Interviewer: What is the target?

Designer: A bacterial mRNA interferase, an enzyme that cuts messenger RNA. The site is a hydrophobic patch around its C-terminal helix and neighbouring loops, edged with polar residues.

Interviewer: The target sequence is MTTPPKSGDVYLADFEPTRGSEQGRKRPVVVFQNINLAGFTSTRLCVPLTSNLNRRGLPGTCSIRKGEAGLPQESVALAFQMRAMDISRFEKRYGRLSQESLEQVANAILNALGISFD

The starting 63-residue minibinder is MNRRLTEEEKKRIRKKLYRRMRALAKIMREVRESDFLSPKEKRDALEALLILYIIFDSTAGVL

Modelled complex:
């Protein structure tokens, strides 16, 4: 019983699944992709999360509270590190962000792209 | 920044995003038709432009 990853879902993702002998580093990611795009592609745009709270307040970031979406620690979404990832790299699903938090991620993306509100 | 967007701000941003998406589609057509880019340069540019298009579409869908 698996649903496709969609905007707001939080997964543990394997950033460097190497061929053969090395394990990549695993980090939580927020899926940030409109499911309405008709390509049933195996990739999703993702925003990585970090528990390194020194990243709070930097341009292109937003905070996510401990426990939201099942995250074990307060986390910072790093919109400036957004990247496409194949869904085969997704492991544990933590849960789903609230709409409010997902909008804060969207705002961080706008900030990282220099798009103003005016 | 944790400032919340008003519904009016969301509407304005969505309008900007859709306008940019239309401009991107136009730029992608120009890249495909370029006489000056190699096939590799066209592929690389179109991939980057498509990623940006998807970012704008996804942001508009969230707001």

How do they meet?

Designer: The binder's first helix and N-terminal loop cover target L110, I115 and F117, while its second helix lies against target F32, Q33, L37 and M82. All structures and binding changes here are computed, not measured.

Interviewer: Is predicted binding preserved in the L5A, K10N, R12Q, I13V variant?

Designer: No, it's reduced, and the pose becomes uncertain. In the parent sequence, binder L5 and I13 touch target F117, R12 grazes it, and K10 pairs with target E103. Shrinking the hydrophobic residues while removing that charge may loosen the whole segment.

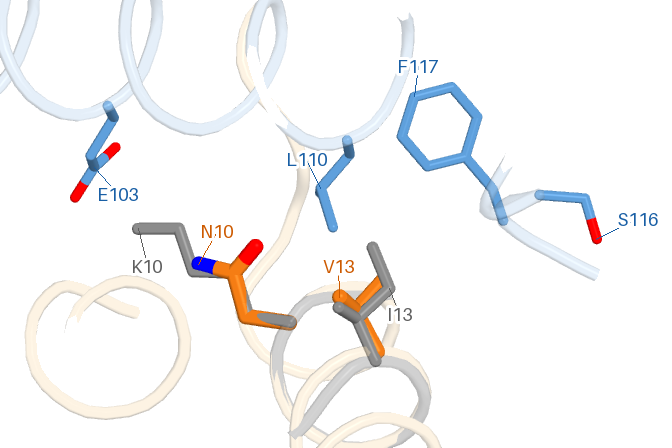
I13V and K10N near target E103, L110 and F117, overlaid on the earlier pose, with old side chains gray, new ones orange and target residues blue. Each close-up shows one of several predicted models, with close polar atoms joined by dashes; the text counts only contacts that most of the models share.

Interviewer: How's modelled binding affected by I55F with S58Y?

Designer: Negatively, with no reliable placement. Binder I55 meets target M82, while S58 nestles against target F32 and Q33 and hydrogen-bonds to the N34 backbone. Aromatic rings may crowd these spots.

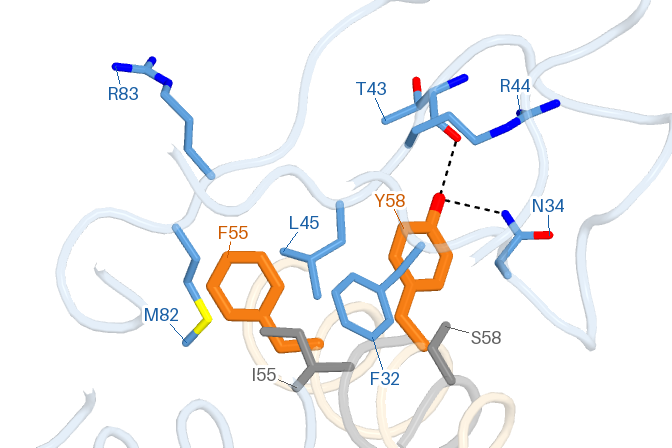
S58Y and I55F near target F32, N34 and M82.

Interviewer: If we swap in D57R and T59F, is the binder expected to hold on differently?

Designer: Yes, it loses hold, and its position is unclear. Binder D57 lies against target L37, and T59 against F32 and L110. Either larger replacement might not fit.

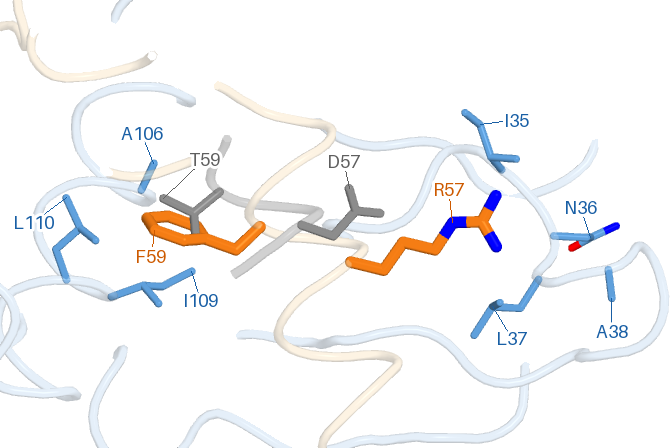
T59F and D57R near target L37, I109 and L110.

Interviewer: What's the predicted effect of T59V with G61A?

Designer: Positive. Binder V59 keeps the contacts with target F32 and L110, trading a hydroxyl for a methyl that should suit them better. A61 rests against target N34, which glycine only grazed, and may steady the helix. Binder Y53 also reaches target L37. The credit can't be divided, and both substitutions enter the parent sequence.

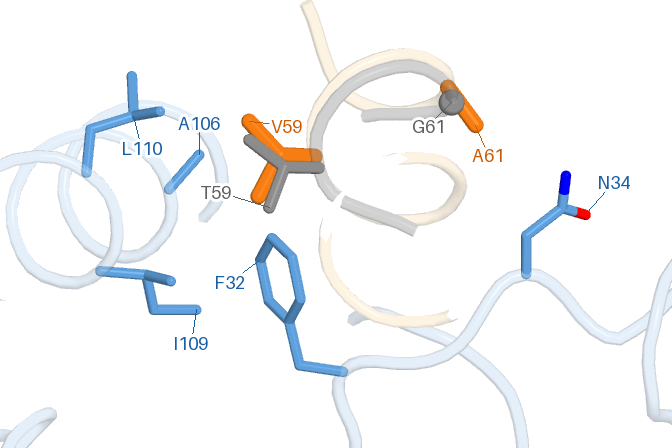
T59V and G61A near target F32, N34 and L110.

Interviewer: Will the target be bound less tightly after R4K and F56A?

Designer: Yes, less tightly, by prediction. Binder K4 keeps the salt bridge to target E100, and L5 gains N107, but A56 loses the ring's contacts with target L113 and I115. That lost packing is the likelier cause.

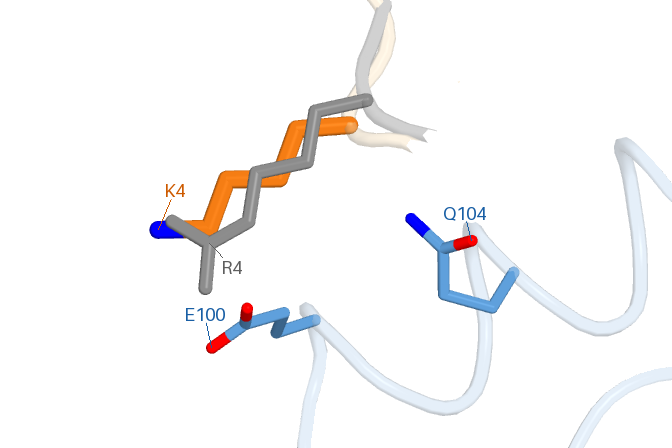
R4K near target E100 and Q104.

Interviewer: Would the L5M, I54T variant bind less well than the parent sequence?

Designer: No, about as well in the model. Binder M5 keeps target F117 and adds N107, while Y53 loses target L37. T54 still meets target Q33 and L45, so that position seems to tolerate polarity.

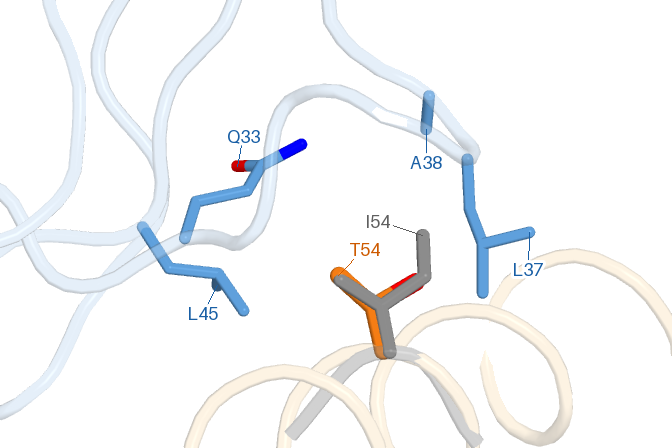
I54T near target Q33, L37 and L45.

Interviewer: Is binding preserved with R4K and I54M?

Designer: Yes, essentially preserved in the prediction. Binder K4 again pairs with target E100. M54 only skims target Q33, L37 and L45, and binder R3 loses its backbone hydrogen bond to target Q104. Close packing at 54 looks dispensable.

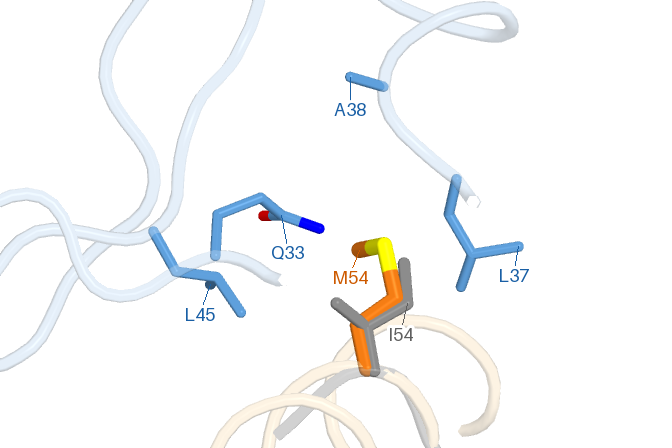
I54M near target Q33, L37 and L45.

Interviewer: How's computed binding affected by N2P, I13R, L17E and I55T?

Designer: Very negatively, and no dependable pose emerges. Binder N2 has no stable partner, but I13 touches target L110 and F117, L17 brushes L110 and I115, and I55 meets M82. Charged or polar groups probably suit those greasy surfaces poorly.

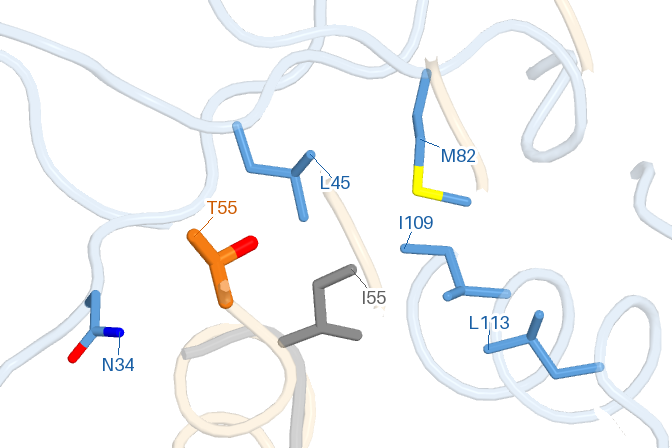
I55T near target L45, M82 and L113.

Interviewer: With R4G, P39E, F56A and D57A, does the binder hold on differently?

Designer: Yes, its predicted hold is far weaker and its placement doubtful. The variant removes side chains that meet target E100, L113, I115, N34 and L37, and those losses may add up. Binder P39 has no regular contact to lose.

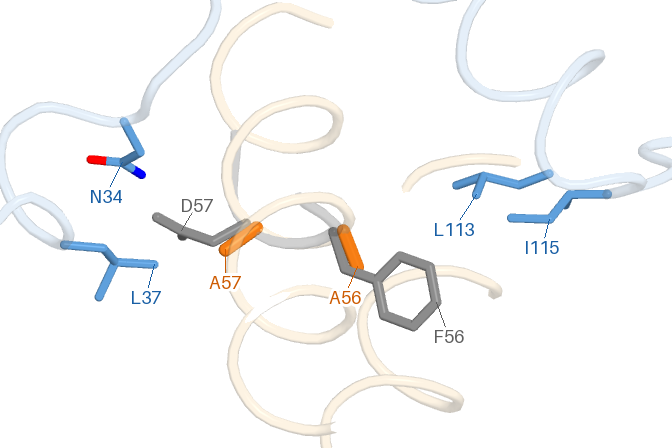
D57A and F56A near target N34, L37, L113 and I115.

Interviewer: What's the expected effect of R3K with S58R?

Designer: Strongly negative, with the pose unresolved. Binder R3 bonds to target Q104 through its backbone, which lysine shares. I suspect position 58 more, since arginine is much larger than the serine tucked against target F32 and Q33.

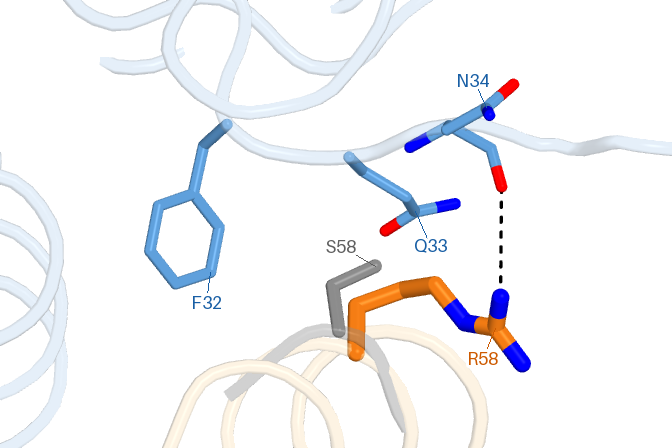
S58R near target F32, Q33 and N34.

Interviewer: Will binding be less tight after R3K, R4Q, R20L and L63A?

Designer: Yes, far less tight by prediction, without a trustworthy pose. Binder Q4 cannot make the salt bridge to target E100. R20's contact with target I115, R3's with Q104 and L63's light touch on the target helix are also at stake. No single cause stands out.

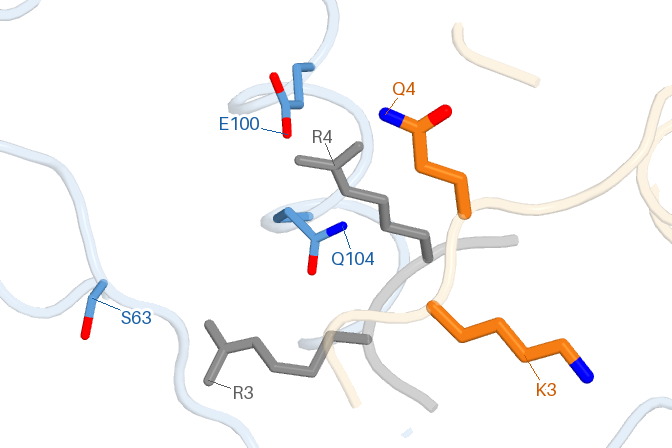
R3K and R4Q near target E100 and Q104.

Interviewer: Would the R4G, I13V, L50F, D57A variant bind less well?

Designer: Yes, less well in the model. Binder V13 retains target L110 and F117, and F50 finds no lasting partner. G4 loses the bridge to target E100, and A57 loses L37, though its backbone bonds to N34. Binder I54 and A61 also shed contacts, and gains at L5 and S58 apparently don't compensate.

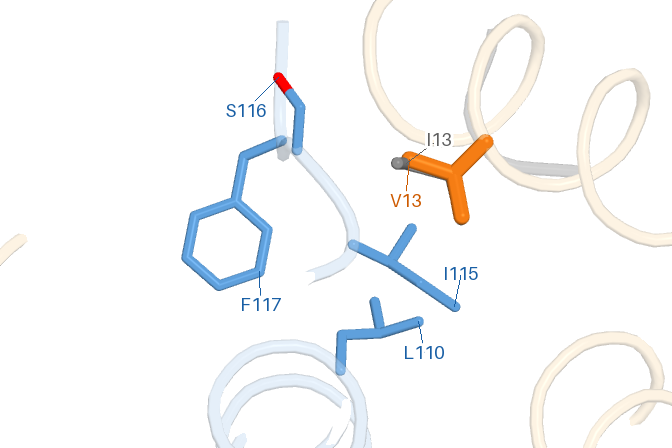
I13V near target L110, I115 and F117.

Interviewer: Is predicted binding preserved with R12K and D57E?

Designer: Yes, essentially. Binder K12 grazes target F117 as arginine does. E57 keeps a hydrogen bond to target N34 and leans on it instead of L37, while binder L5 gains target N107. Both substitutions conserve charge.

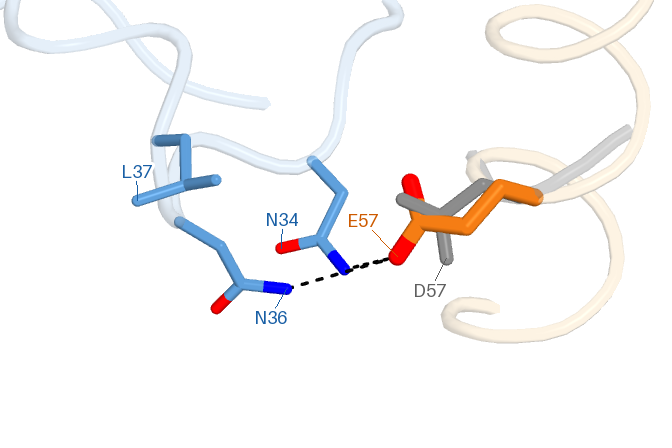
D57E near target N34 and L37.

Interviewer: How's modelled binding affected by I13V with L63V?

Designer: It isn't, really. Binder V13 still meets target L110 and F117, and position 63 stays marginal. Binder R12, K16 and V62 add contacts without evident benefit. This suggests I13V isn't the main cause of the earlier losses.

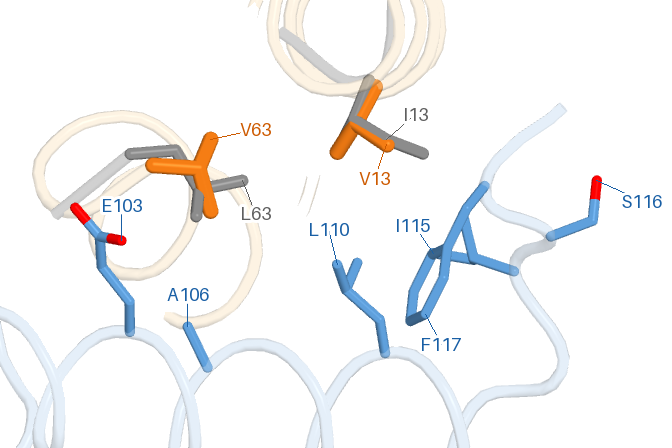
I13V and L63V near target A106, L110 and F117.

Interviewer: If we swap in F56M and D57F, does the predicted hold change?

Designer: Yes, it weakens. Binder M56 loses target L113 and only brushes I115. F57 lies against target N34 without the hydrogen bond. These losses seem to outweigh new contacts from binder L5, K16 and I54.

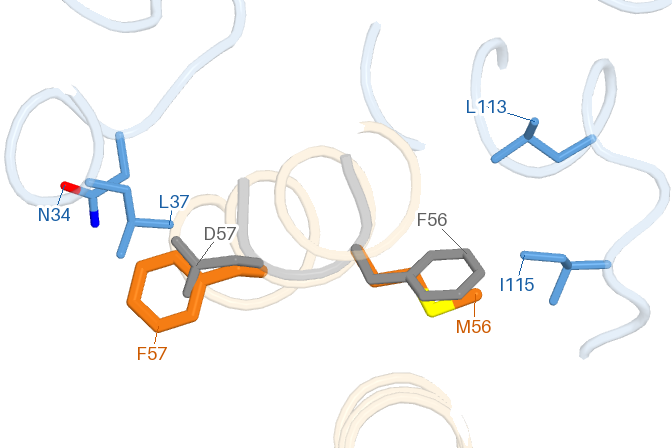
D57F and F56M near target N34, L37, L113 and I115.

Interviewer: What's the computed effect of K16R, D57N, V62W and L63F?

Designer: Strongly negative, leaving the binder's position uncertain. Binder V62 fits among target F32, L102 and E103, where tryptophan probably lacks room. The other substitutions confound this, including those at K16 and D57, which hydrogen-bond to the target's tail and N34 respectively.

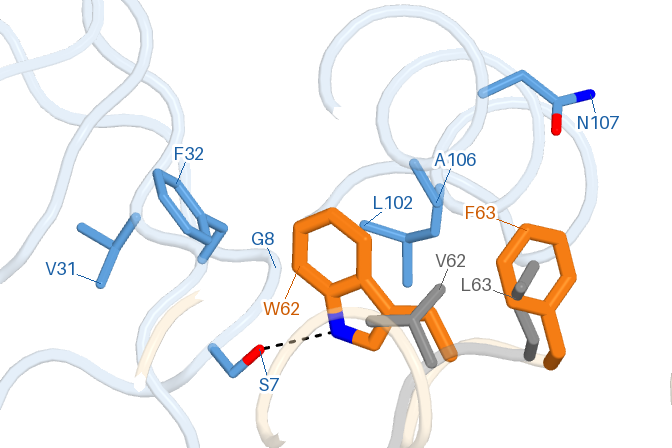
V62W and L63F near target F32, L102 and A106.

Interviewer: Will the target be bound less tightly after M1N, N2M, I54E and F56H?

Designer: No, far more tightly, by prediction. Binder positions 1 and 2 go from no stable contact to anchoring the terminus. N1 hydrogen-bonds to the backbone of target S63 and touches Q104. M2 lies against target N107 and F117, and its backbone bonds to Q104 in place of binder R3's.

Binder H56 keeps target L113, E54 only skims Q33 and L45, and binder L17 and I55 gain target L110 and L45 respectively. The anchored terminus is a plausible explanation, though nothing isolates it. All these substitutions enter the parent sequence.

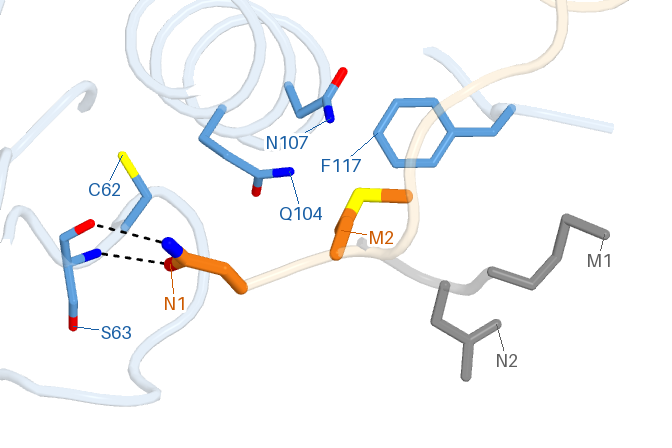
N2M and M1N near target S63, Q104, N107 and F117, with the old binder overlaid on the new pose.

Interviewer: Would the N1M, M2S, S58G, L63M variant bind less well than that parent sequence?

Designer: Yes, far less well in the model. Binder M1 and S2 merely brush target S63 and Q104, without the hydrogen bonds. G58 loses serine's packing and its bond to target N34, I55 loses target L45, and M63 remains marginal. Weakening both ends of the interface probably explains it.

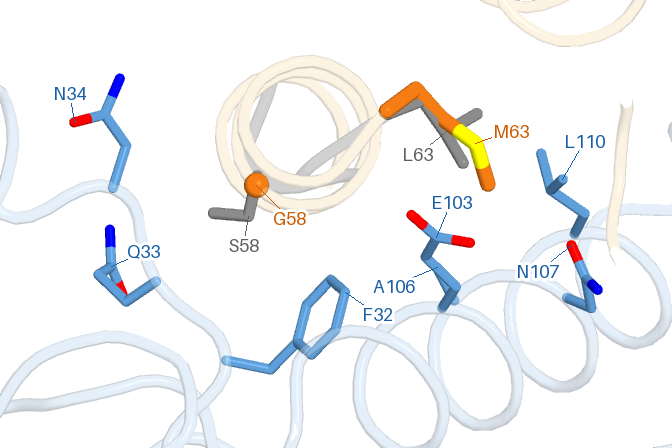
S58G and L63M near target F32, N34 and L110.

Interviewer: Is predicted binding preserved with N1H, M2F, E54I and H56I?

Designer: No, it's greatly reduced. Binder H1 loses target S63, and F2 touches Q104 but gives up the hydrogen bond, N107 and F117. I56 loses target L113, and binder L17 loses target L110. I54 restores packing against target Q33 and L45, evidently without making up the difference.

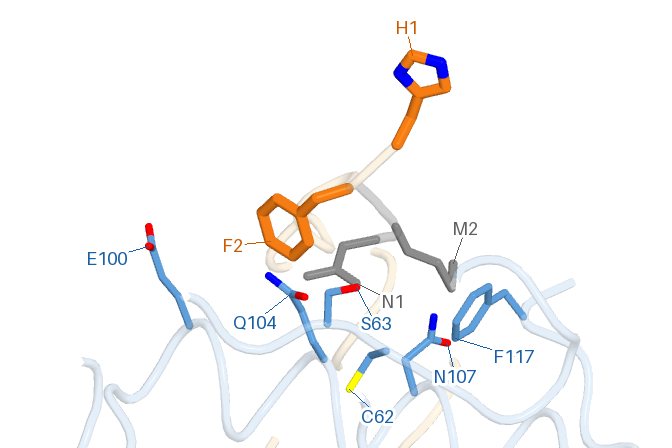
M2F and N1H near target S63, Q104, N107 and F117.

Interviewer: Which design is best overall?

Designer: The one combining M1N, N2M, I54E, F56H, T59V and G61A. It is predicted to bind far better than the start, with a confidently modelled interface.

Its sequence is NMRRLTEEEKKRIRKKLYRRMRALAKIMREVRESDFLSPKEKRDALEALLILYEIHDSVAAVL

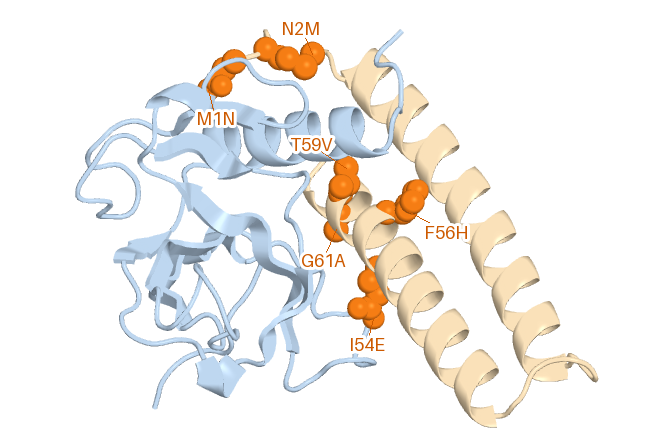
The final complex, with the target pale blue, the binder pale orange and side chains that differ from the start as orange spheres.

Interviewer: What does this target want from a binder?

Designer: The predictions favor an anchored N-terminus, with binder N1 bonding to target S63 and a flexible, hydrophobic M2 reaching target F117. Binder positions 5, 13, 17 and 55 suit aliphatic side chains that cover the target's hydrophobic patch, with K10 at its edge pairing with target E103.

Along the binder's second helix, they favor a ring at 56 against target L113, an acid at 57 bonding to target N34, and compact S58, V59, A61 and V62 around target F32 and N34. Binder position 54 is permissive. Because substitutions come in groups, the cautions are inferences: avoid bulk at 58, 59 and 62, glycine at 58, alanine at 56, and charges at 13 and 17.